User: The target is a pyridoxamine 5'-phosphate oxidase family protein, or one domain of it: MTNPWLSGPAPKKRLDRERLEERILNLLSSQNMCVLATAGPEGPLATPVRYFHLDFAVMFTAAPRSPKMRNLAADPRVSVGIFAPLVGQASSRGAQVFGQARTLSEDDPDFEHYWSAFRWQSDHVERALSLDEPPSGPLCVIEAERIVYTEHWLRREGFAPRQFWTRSGR

The starting binder is a nanobody: QVQLQESGGGLVQAGGSLRLSCAVSGIAVSDTTSYWYRQAPGKQRELVAIISIRGTTFYADSAKGRFTISRDNTKNTVYLQMDNLKPEDTAVYYCNAYLDSQRYWGQGTQVTVSS

Modelled complex:
């Protein structure tokens, strides 16, 4: 058997919203690193960060004066690349998450909402030494406005390998 | 008006089970992230369990494997099933719902676990 996506134009059929959301959430929950794209006074940056998520919100912490944080202060628009390692032929799977980064202090009325999910996702990770303390850097949150999801094996089921999700609808 | 009303607390023997309910009116629980907190006398309030809008659940280490948060959208109710209860689980339990940058709290229900 050769590469299953070798012939003809890619199918264009879309997954229904429920199936697409399930696949996106599966990707987000199965990975732990992303590439955060920012732009601003530091120029374009593609920064590897440890991320966490709550549904379609992507979260991370960072040093407050780091280059990516200076970019975000000038322009909160971001994209986030999340991808799975290849596991076989034509097995590419990943997502681009687009939105705006919000930097939350403990005083923000939304802080506990995101922090509550963040801290438990990290309870067995780099921060296990103090599970009751907030992270030392600001909590950054990106509520996805749109997501481009790619799964090349979808072609085998007659679906487009690229699928599109938006917060407000399709 | 948004209201949250907890019920199902009480006195239970160690090793026993209780099911807490949080009846919600004024908003749909399917639109919320919902939480259970507890507060023992002389201690800070602590988060016990979360259920997201999409139904993903998270638990404090002290609750993992023993407690289960769930939701019934048709009854507009959030639940906390508590199994293998221990005396250190004794506390007032509060439900909380988050929607549109607003938090809504219930009044709490007492759970007492005797040895």
């Amino acid at each position: 058997m050769t590469n299953p996506w070798l012939s003809g134009p890619a199918p264009k059929k879309r997954l229904d919203r429920e199936r697409l959301e399930e696949r996106i959430l599966n990707l987000l929950s199965s990975q732990n690193m992303c590439v955060l794209a920012t732009a601003g006074p530091e120029g374009p940056l593609a920064t590897p960060v440890r991320y966490f998520h709550l549904d379609f919100a992507v979260m991370f912490t960072a040093a407050p004066r780091s280059p990516k944080m200076r970019n975000l202060a000038a322009d909160p628009r971001v994209s986030v690349g999340i991808f799975a390692p290849l596991v076989g032929q034509a097995s590419s799977r990943g997502a681009q998450v687009f939105g705006q980064a919000r930097t939350l202090s403990e005083d923000d009325p939304d802080f506990e909402h995101y922090w509550s999910a963040f801290r438990w996702q990290s309870d067995h990770v780099e921060r296990a030494l103090s599970l009751d303390e907030p992270p030392s850097g600001p909590l950054c949150v990106i509520e996805a406005e749109r997501i481009v999801y790619t799964e090349h094996w979808l072609r085998r089921e007659g679906f487009a390998p690229r699928q599109f999700w938006t917060r407000s609808g399709r | 008006q948004v209201q949250l009303q907890e019920s199902g607390g009480g006195l239970v023997q160690a090793g026993g089970s209780l099911r807490l309910s949080c009846a919600v009116s004024g908003i749909a629980v399917s639109d919320t992230t919902s939480y259970w907190y507890r507060q023992a006398p002389g201690k800070q309030r602590e988060l016990v369990a979360i259920i997201s809008i999409r139904g993903t659940t998270f638990y404090a280490d002290s609750a993992k494997g023993r407690f289960t948060i769930s939701r019934d959208n048709t009854k507009n109710t959030v639940y906390l099933q508590m199994d293998n209860l221990k005396p250190e689980d004794t506390a007032v339990y509060y439900c909380n719902a988050y929607l549109d940058s607003q938090r809504y709290w219930g009044q709490g229900t007492q759970v007492t676990v005797s040895s």

Where do they meet?

Reply: The target offers helical residues, including Glu21, Leu25, Asp110, His113, Ser116 and Ala117, strand residues His53 and Leu54, and loop residues such as Asp55, Phe56, Pro109 and Trp120. The nanobody, numbered sequentially, faces them with its three CDR loops and some framework. The structures are models, so every effect on binding is a prediction.

User: Take that nanobody as the baseline. Its Arg54 in CDR2 salt-bridges to the target's Glu21 and packs against Leu25, Asp55 and Phe56, while Arg103 in CDR3 rests on Glu112. What about arginine 54 to valine with arginine 103 to aspartate?

Reply: Computed binding holds about level, and the baseline stays. Val54 keeps the target's Leu25 and Asp55, including a backbone hydrogen bond to the latter, but loses Glu21 and Phe56. Asp103 only grazes Pro109. The salt bridge may be dispensable, though the two substitutions could offset each other.

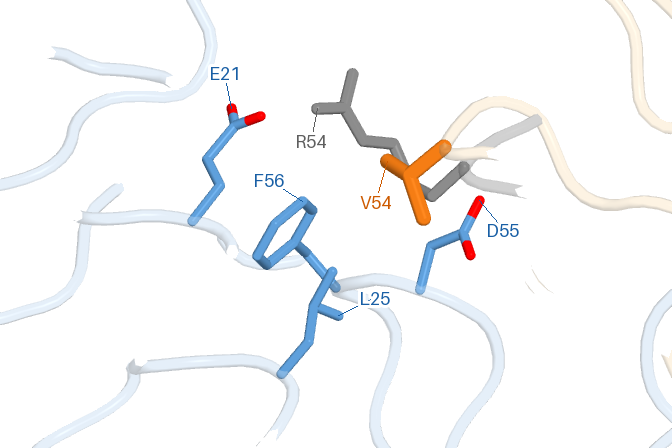
Arginine 54 to valine near Glu21, Leu25, Asp55 and Phe56, with the old side chain gray, the new one orange and target residues blue. Dashes in these pictures mark polar contacts in a single prediction; the description keeps to bonds found in a majority of the models.

User: Ile50 in CDR2 lies against the target's Ser116 and Trp120. What if isoleucine 50 to leucine joins arginine 103 to tyrosine, replacing the residue on Glu112?

Reply: Computed binding goes up, making this the baseline. Tyr103 hydrogen-bonds to the target backbone at Pro109 and His113 and packs against His113. Leu50 keeps only Ser116, and the binder's Tyr98 stops packing on Asp110. Tyr103's new bonds are the likelier cause, though neither substitution is isolated.

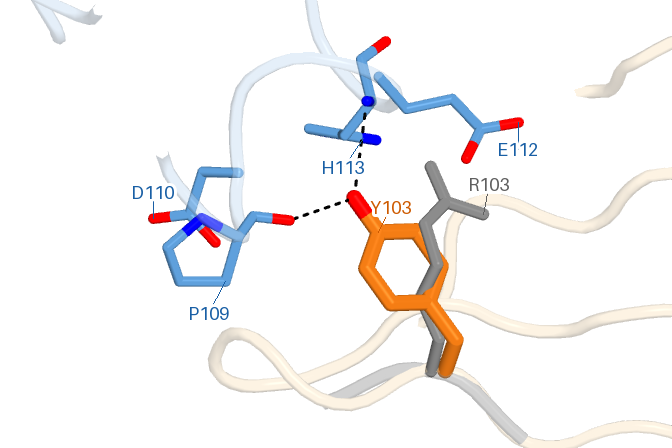
Arginine 103 to tyrosine beside the target's Pro109, Asp110, Glu112 and His113.

User: Ser52 in CDR2 hydrogen-bonds to the target's Asp55. Tyr98 in CDR3 bonds to Asp110 and leans on His113. How about serine 52 to arginine and tyrosine 98 to methionine?

Reply: Computed binding goes down sharply, and no reliable pose emerges. Methionine lacks the hydroxyl, and arginine may be too long for serine's place. Either could be responsible.

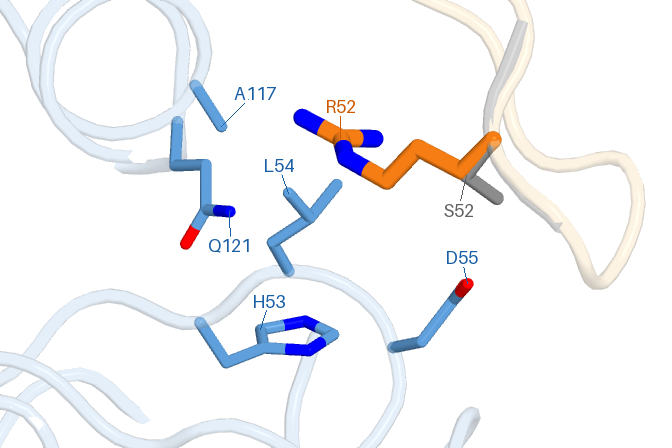
Serine 52 to arginine, overlaid on the baseline pose near the target's His53, Leu54 and Asp55.

User: Leu50 touches the target's Ser116, and Ile53 in CDR2 makes a backbone hydrogen bond with Asp55. What follows from leucine 50 to valine plus isoleucine 53 to glycine?

Reply: This mutant's computed binding goes down. Val50 trades Ser116 for Trp120, which the binder's Ala60 also gains, and Gly53 keeps the backbone bond. The contacts explain little, but glycine may loosen the loop.

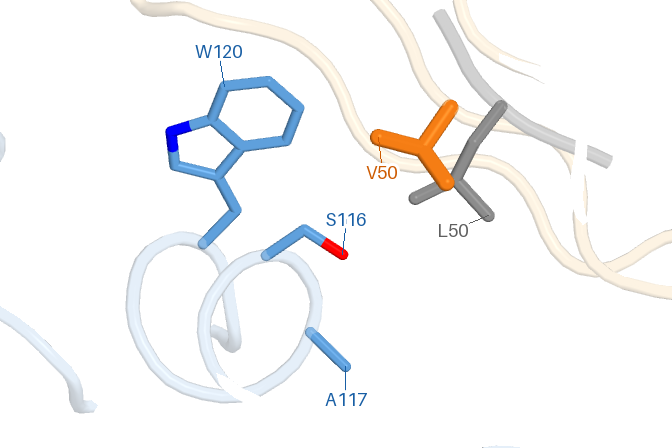
Leucine 50 to valine by the target's Ser116, Ala117 and Trp120.

User: Suppose leucine 50 to methionine, at the target's Ser116, comes with tyrosine 103 to glutamate, at Pro109 and His113?

Reply: Computed binding goes down steeply, leaving the pose uncertain. Glutamate removes the ring and brings negative charge toward the target's Asp110 and Glu112. Aspartate was tolerated there in another pairing, so charge alone is a doubtful explanation, and methionine may contribute.

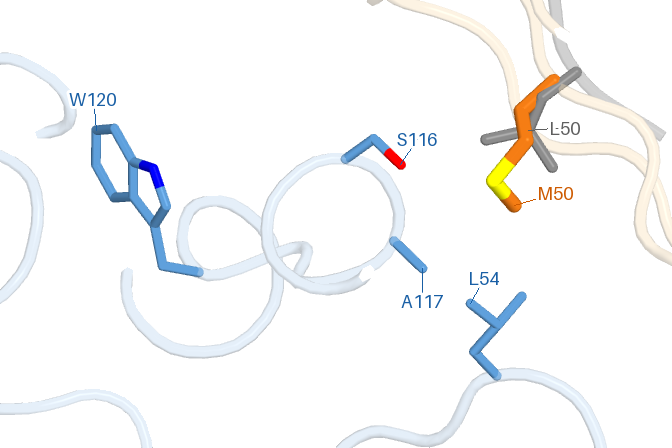
Leucine 50 to methionine near the target's Leu54, Ser116, Ala117 and Trp120.

User: Thr33 in CDR1 packs against the target's His113, and Phe58 in CDR2 now just brushes Arg119. What of threonine 33 to asparagine with phenylalanine 58 to methionine?

Reply: There is a large drop in computed binding, with no dependable placement. Asparagine may fit His113 less well than branched threonine, but the pair hides which substitution matters.

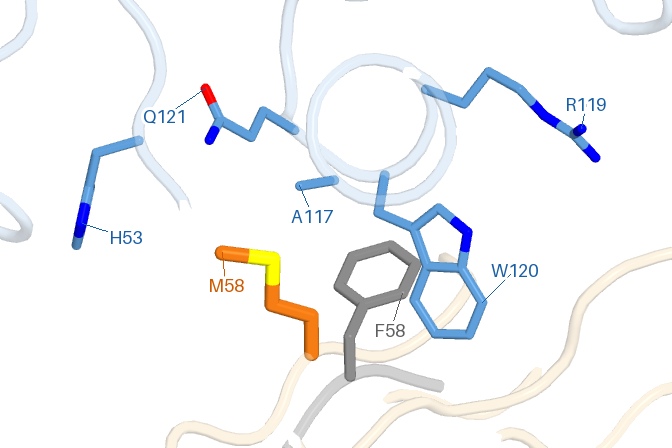
Phenylalanine 58 to methionine near the target's Ala117, Arg119 and Trp120.

User: Ser101 in CDR3 hydrogen-bonds to the target's Asp110. What does serine 101 to phenylalanine do alone?

Reply: Computed binding goes down a long way, and the pose is unresolved. Phenylalanine cannot make that bond, and its bulk probably crowds the spot.

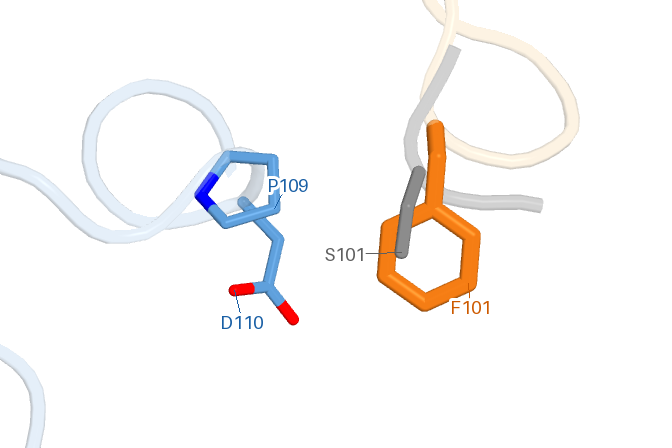
Serine 101 to phenylalanine beside the target's Pro109 and Asp110.

User: And arginine 54 to leucine alone, where the old residue bridges to the target's Glu21 and touches Leu25, Asp55 and Phe56?

Reply: Computed binding goes up, and leucine enters the baseline. The salt bridge disappears, but all three packing contacts and the backbone bond to Asp55 survive. Leucine probably suits the greasy Leu25 and Phe56 better than a charged group does, and unlike valine it reaches both.

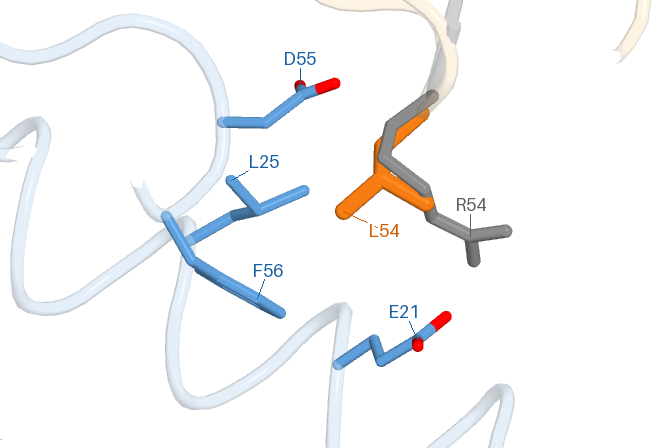
Arginine 54 to leucine among the target's Glu21, Leu25, Asp55 and Phe56.

User: Leu50 still touches the target's Ser116, while Phe58 skims its His53, Leu54 and Ala117. How does leucine 50 to isoleucine fare with phenylalanine 58 to lysine?

Reply: Up goes computed binding, and both substitutions carry forward. Ile50 regains Trp120 alongside Ser116. Lys58 hydrogen-bonds to the Ala117 backbone and packs against Ala117 and Trp120, plausibly using its amine for the bond and its carbon chain for packing. Either or both could supply the gain.

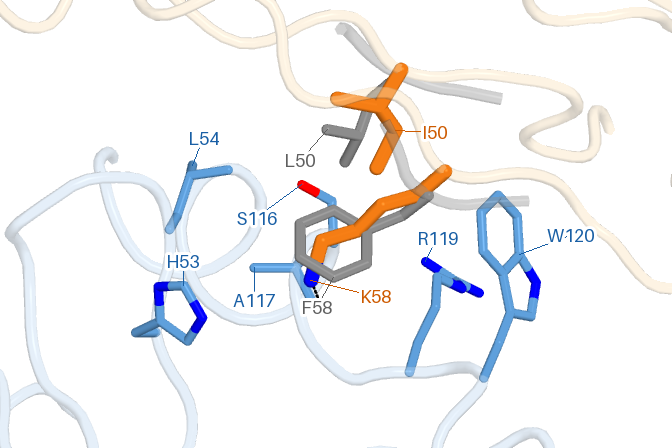
Phenylalanine 58 to lysine and leucine 50 to isoleucine around the target's Ser116, Ala117 and Trp120.

User: With Ile50 on the target's Ser116 and Trp120, and Tyr98 on Asp110 and His113, what about isoleucine 50 to lysine plus tyrosine 98 to methionine?

Reply: Computed binding goes down heavily, with no trustworthy pose. Lysine may bury a charge against Trp120. Both mutants carrying Met98 lose their pose, which casts suspicion on it without isolating it.

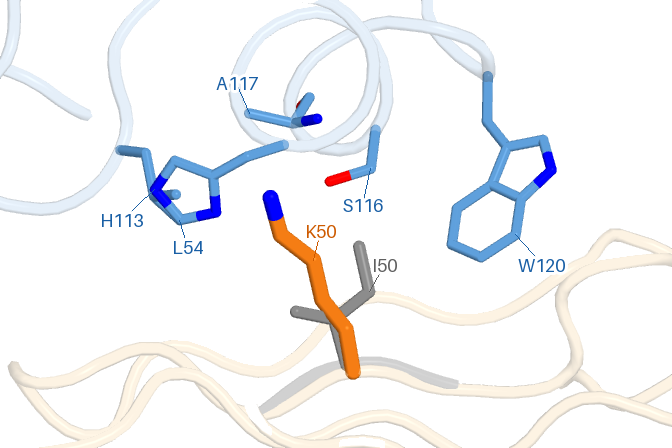
Isoleucine 50 to lysine, overlaid on the baseline pose near the target's Ser116, Ala117 and Trp120.

User: Lys58 holds the target's Ala117 and Trp120, and Tyr103 holds Pro109 and His113. What happens with lysine 58 to tyrosine and tyrosine 103 to asparagine?

Reply: Computed binding goes down. Tyr58 packs against the target's Leu54 instead, and Asn103 scarcely reaches Pro109. The binder's Tyr35 gains a bond to the His113 backbone, apparently too little to replace those lost at both positions.

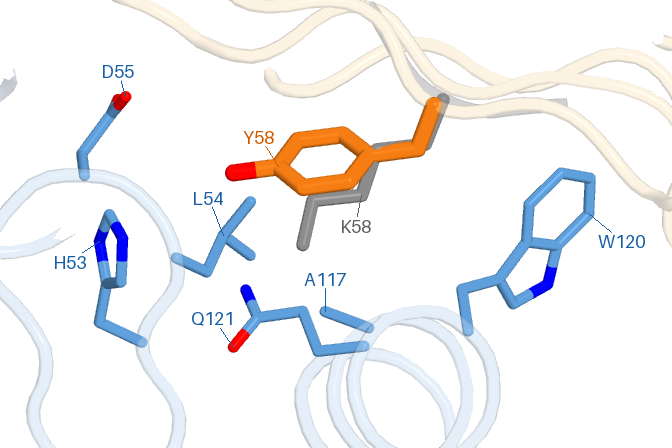
Lysine 58 to tyrosine near the target's Leu54, Ala117 and Trp120.

User: Tyr35 in CDR1 hydrogen-bonds to the target's His113. What if tyrosine 35 to threonine accompanies lysine 58 to glycine, at Ala117 and Trp120?

Reply: Here computed binding goes down. Neither new residue keeps a stable contact, and Ile50 slips off the target's Ser116. Both replacements are probably too short to reach.

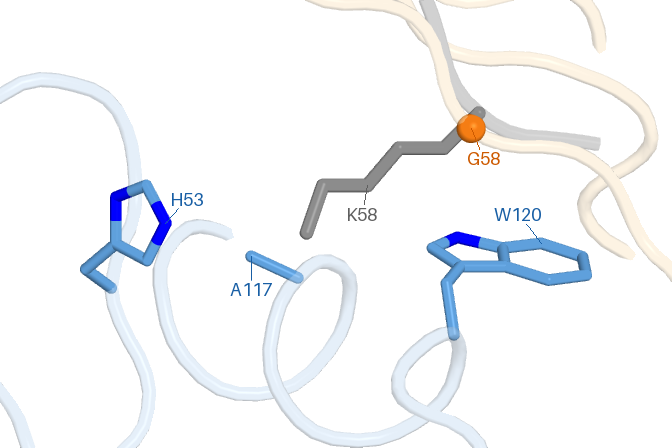
Lysine 58 to glycine near the target's His53, Ala117 and Trp120.

User: How about serine 101 to alanine with tyrosine 103 to asparagine, where the old residues bond to the target's Asp110 and to its backbone at Pro109 and His113?

Reply: The pair sends computed binding down. Ala101 only brushes Asp110, and Asn103 hardly meets Pro109. The lost hydrogen bonds likely matter, although their shares cannot be separated.

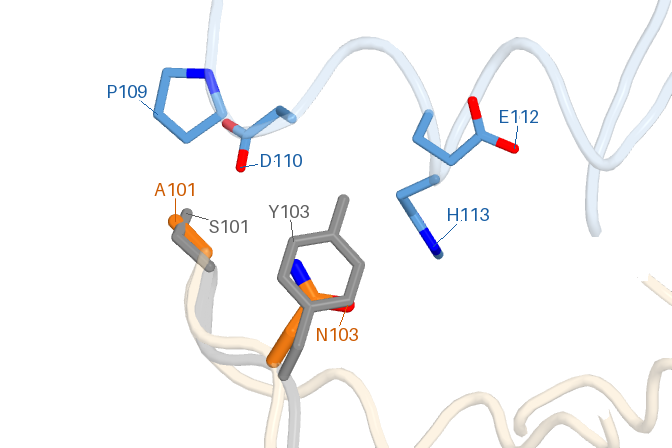
Tyrosine 103 to asparagine and serine 101 to alanine by the target's Pro109, Asp110 and His113.

User: The binder's Leu54 now packs against the target's Glu21, Leu25, Asp55 and Phe56. What does leucine 54 to tyrosine do?

Reply: Computed binding goes down. Tyr54 keeps every contact and adds a hydrogen bond to Glu21, so the contacts don't explain the loss. As with arginine, a large side chain with a polar tip may simply fit less well than leucine.

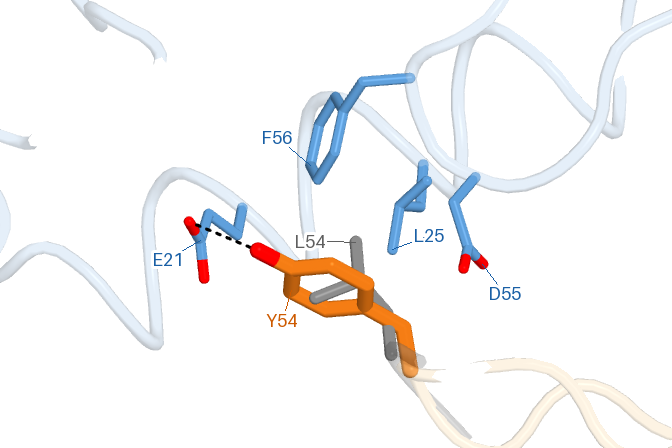
Leucine 54 to tyrosine among the target's Glu21, Leu25, Asp55 and Phe56.

User: Ile50 and Lys58 share the target's Trp120 and touch Ser116 and Ala117, respectively. What about isoleucine 50 to glutamate with lysine 58 to arginine?

Reply: Computed binding goes down by a wide margin. Glu50 merely grazes the target's Leu54 and Ser116, while Arg58 bonds to its His53 backbone instead of Ala117. Both leave Trp120, and a carboxylate probably suits that nonpolar surface poorly.

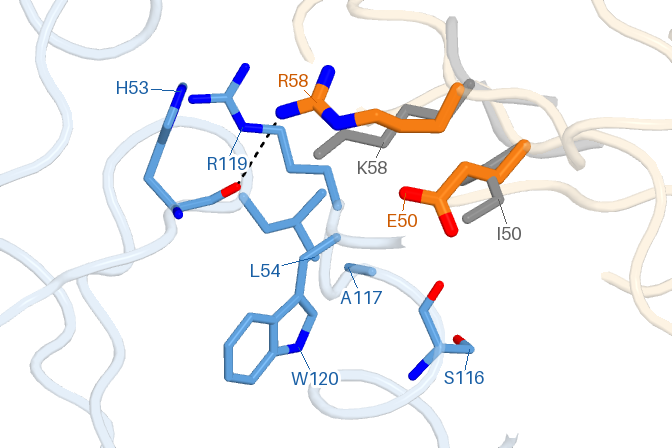
Lysine 58 to arginine and isoleucine 50 to glutamate near the target's His53, Ser116, Ala117 and Trp120.

User: Thr33 and Tyr98 both pack against the target's His113, and Tyr98 bonds to Asp110. What comes of threonine 33 to alanine and tyrosine 98 to glutamate?

Reply: Computed binding goes far down, without a credible pose. Both substitutions likely strip packing from His113, and glutamate may repel Asp110.

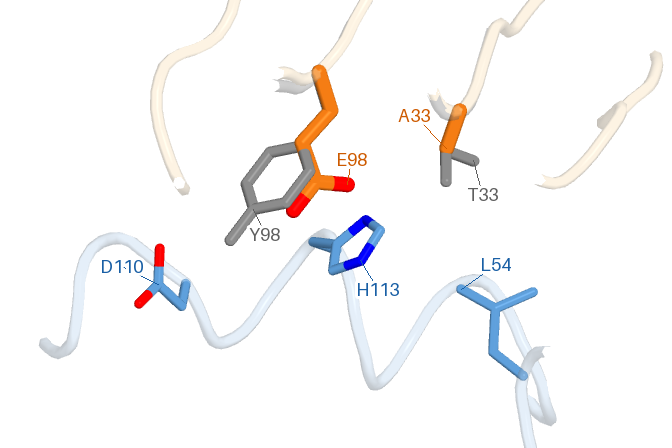
Tyrosine 98 to glutamate and threonine 33 to alanine, overlaid on the baseline pose near the target's Asp110 and His113.

User: Which design comes out best?

Reply: The baseline carrying arginine 54 to leucine, phenylalanine 58 to lysine and arginine 103 to tyrosine, with position 50 back at isoleucine. Its computed binding is far above the start's, and its interface is confidently modeled.

Its sequence is: QVQLQESGGGLVQAGGSLRLSCAVSGIAVSDTTSYWYRQAPGKQRELVAIISILGTTKYADSAKGRFTISRDNTKNTVYLQMDNLKPEDTAVYYCNAYLDSQYYWGQGTQVTVSS

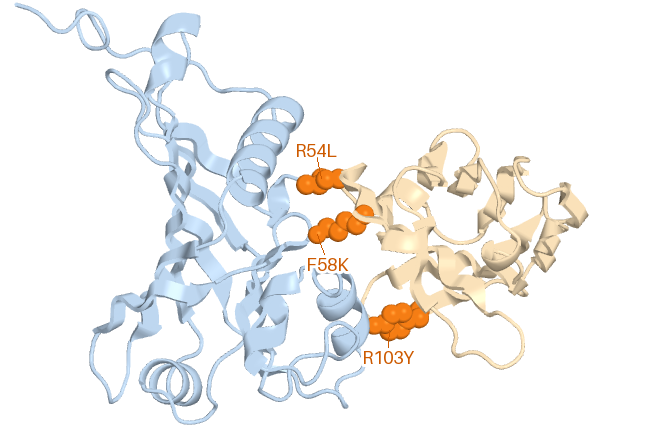
The whole final complex, with the target pale blue, the binder pale orange and side chains that differ from the start as orange spheres.

User: So what does this target want from a binder?

Reply: The predictions favor three areas of contact. Around the target's Asp110 and His113, they favor hydroxyls and rings: the binder's Tyr98 and Ser101 bond to Asp110, Tyr103 reaches the backbone at Pro109 and His113, and Thr33 and Tyr35 also engage His113.

Around the target's Ser116 and Trp120, they favor nonpolar packing from Leu47, Ile50 and Ala60, with Lys58 lying against Trp120 and bonding to the Ala117 backbone.

At the target's Leu25 and Phe56, they favor a medium-sized aliphatic residue, leucine at binder position 54, over arginine or tyrosine bonding to Glu21. Nearby, Ser52 and the backbone of binder residues 53 and 54 hold Asp55.

They argue against phenylalanine at 101 and, less firmly because those substitutions come in pairs, against charge at 50, a long side chain at 52, and replacing Thr33, Lys58 or the tyrosines at 35, 98 and 103.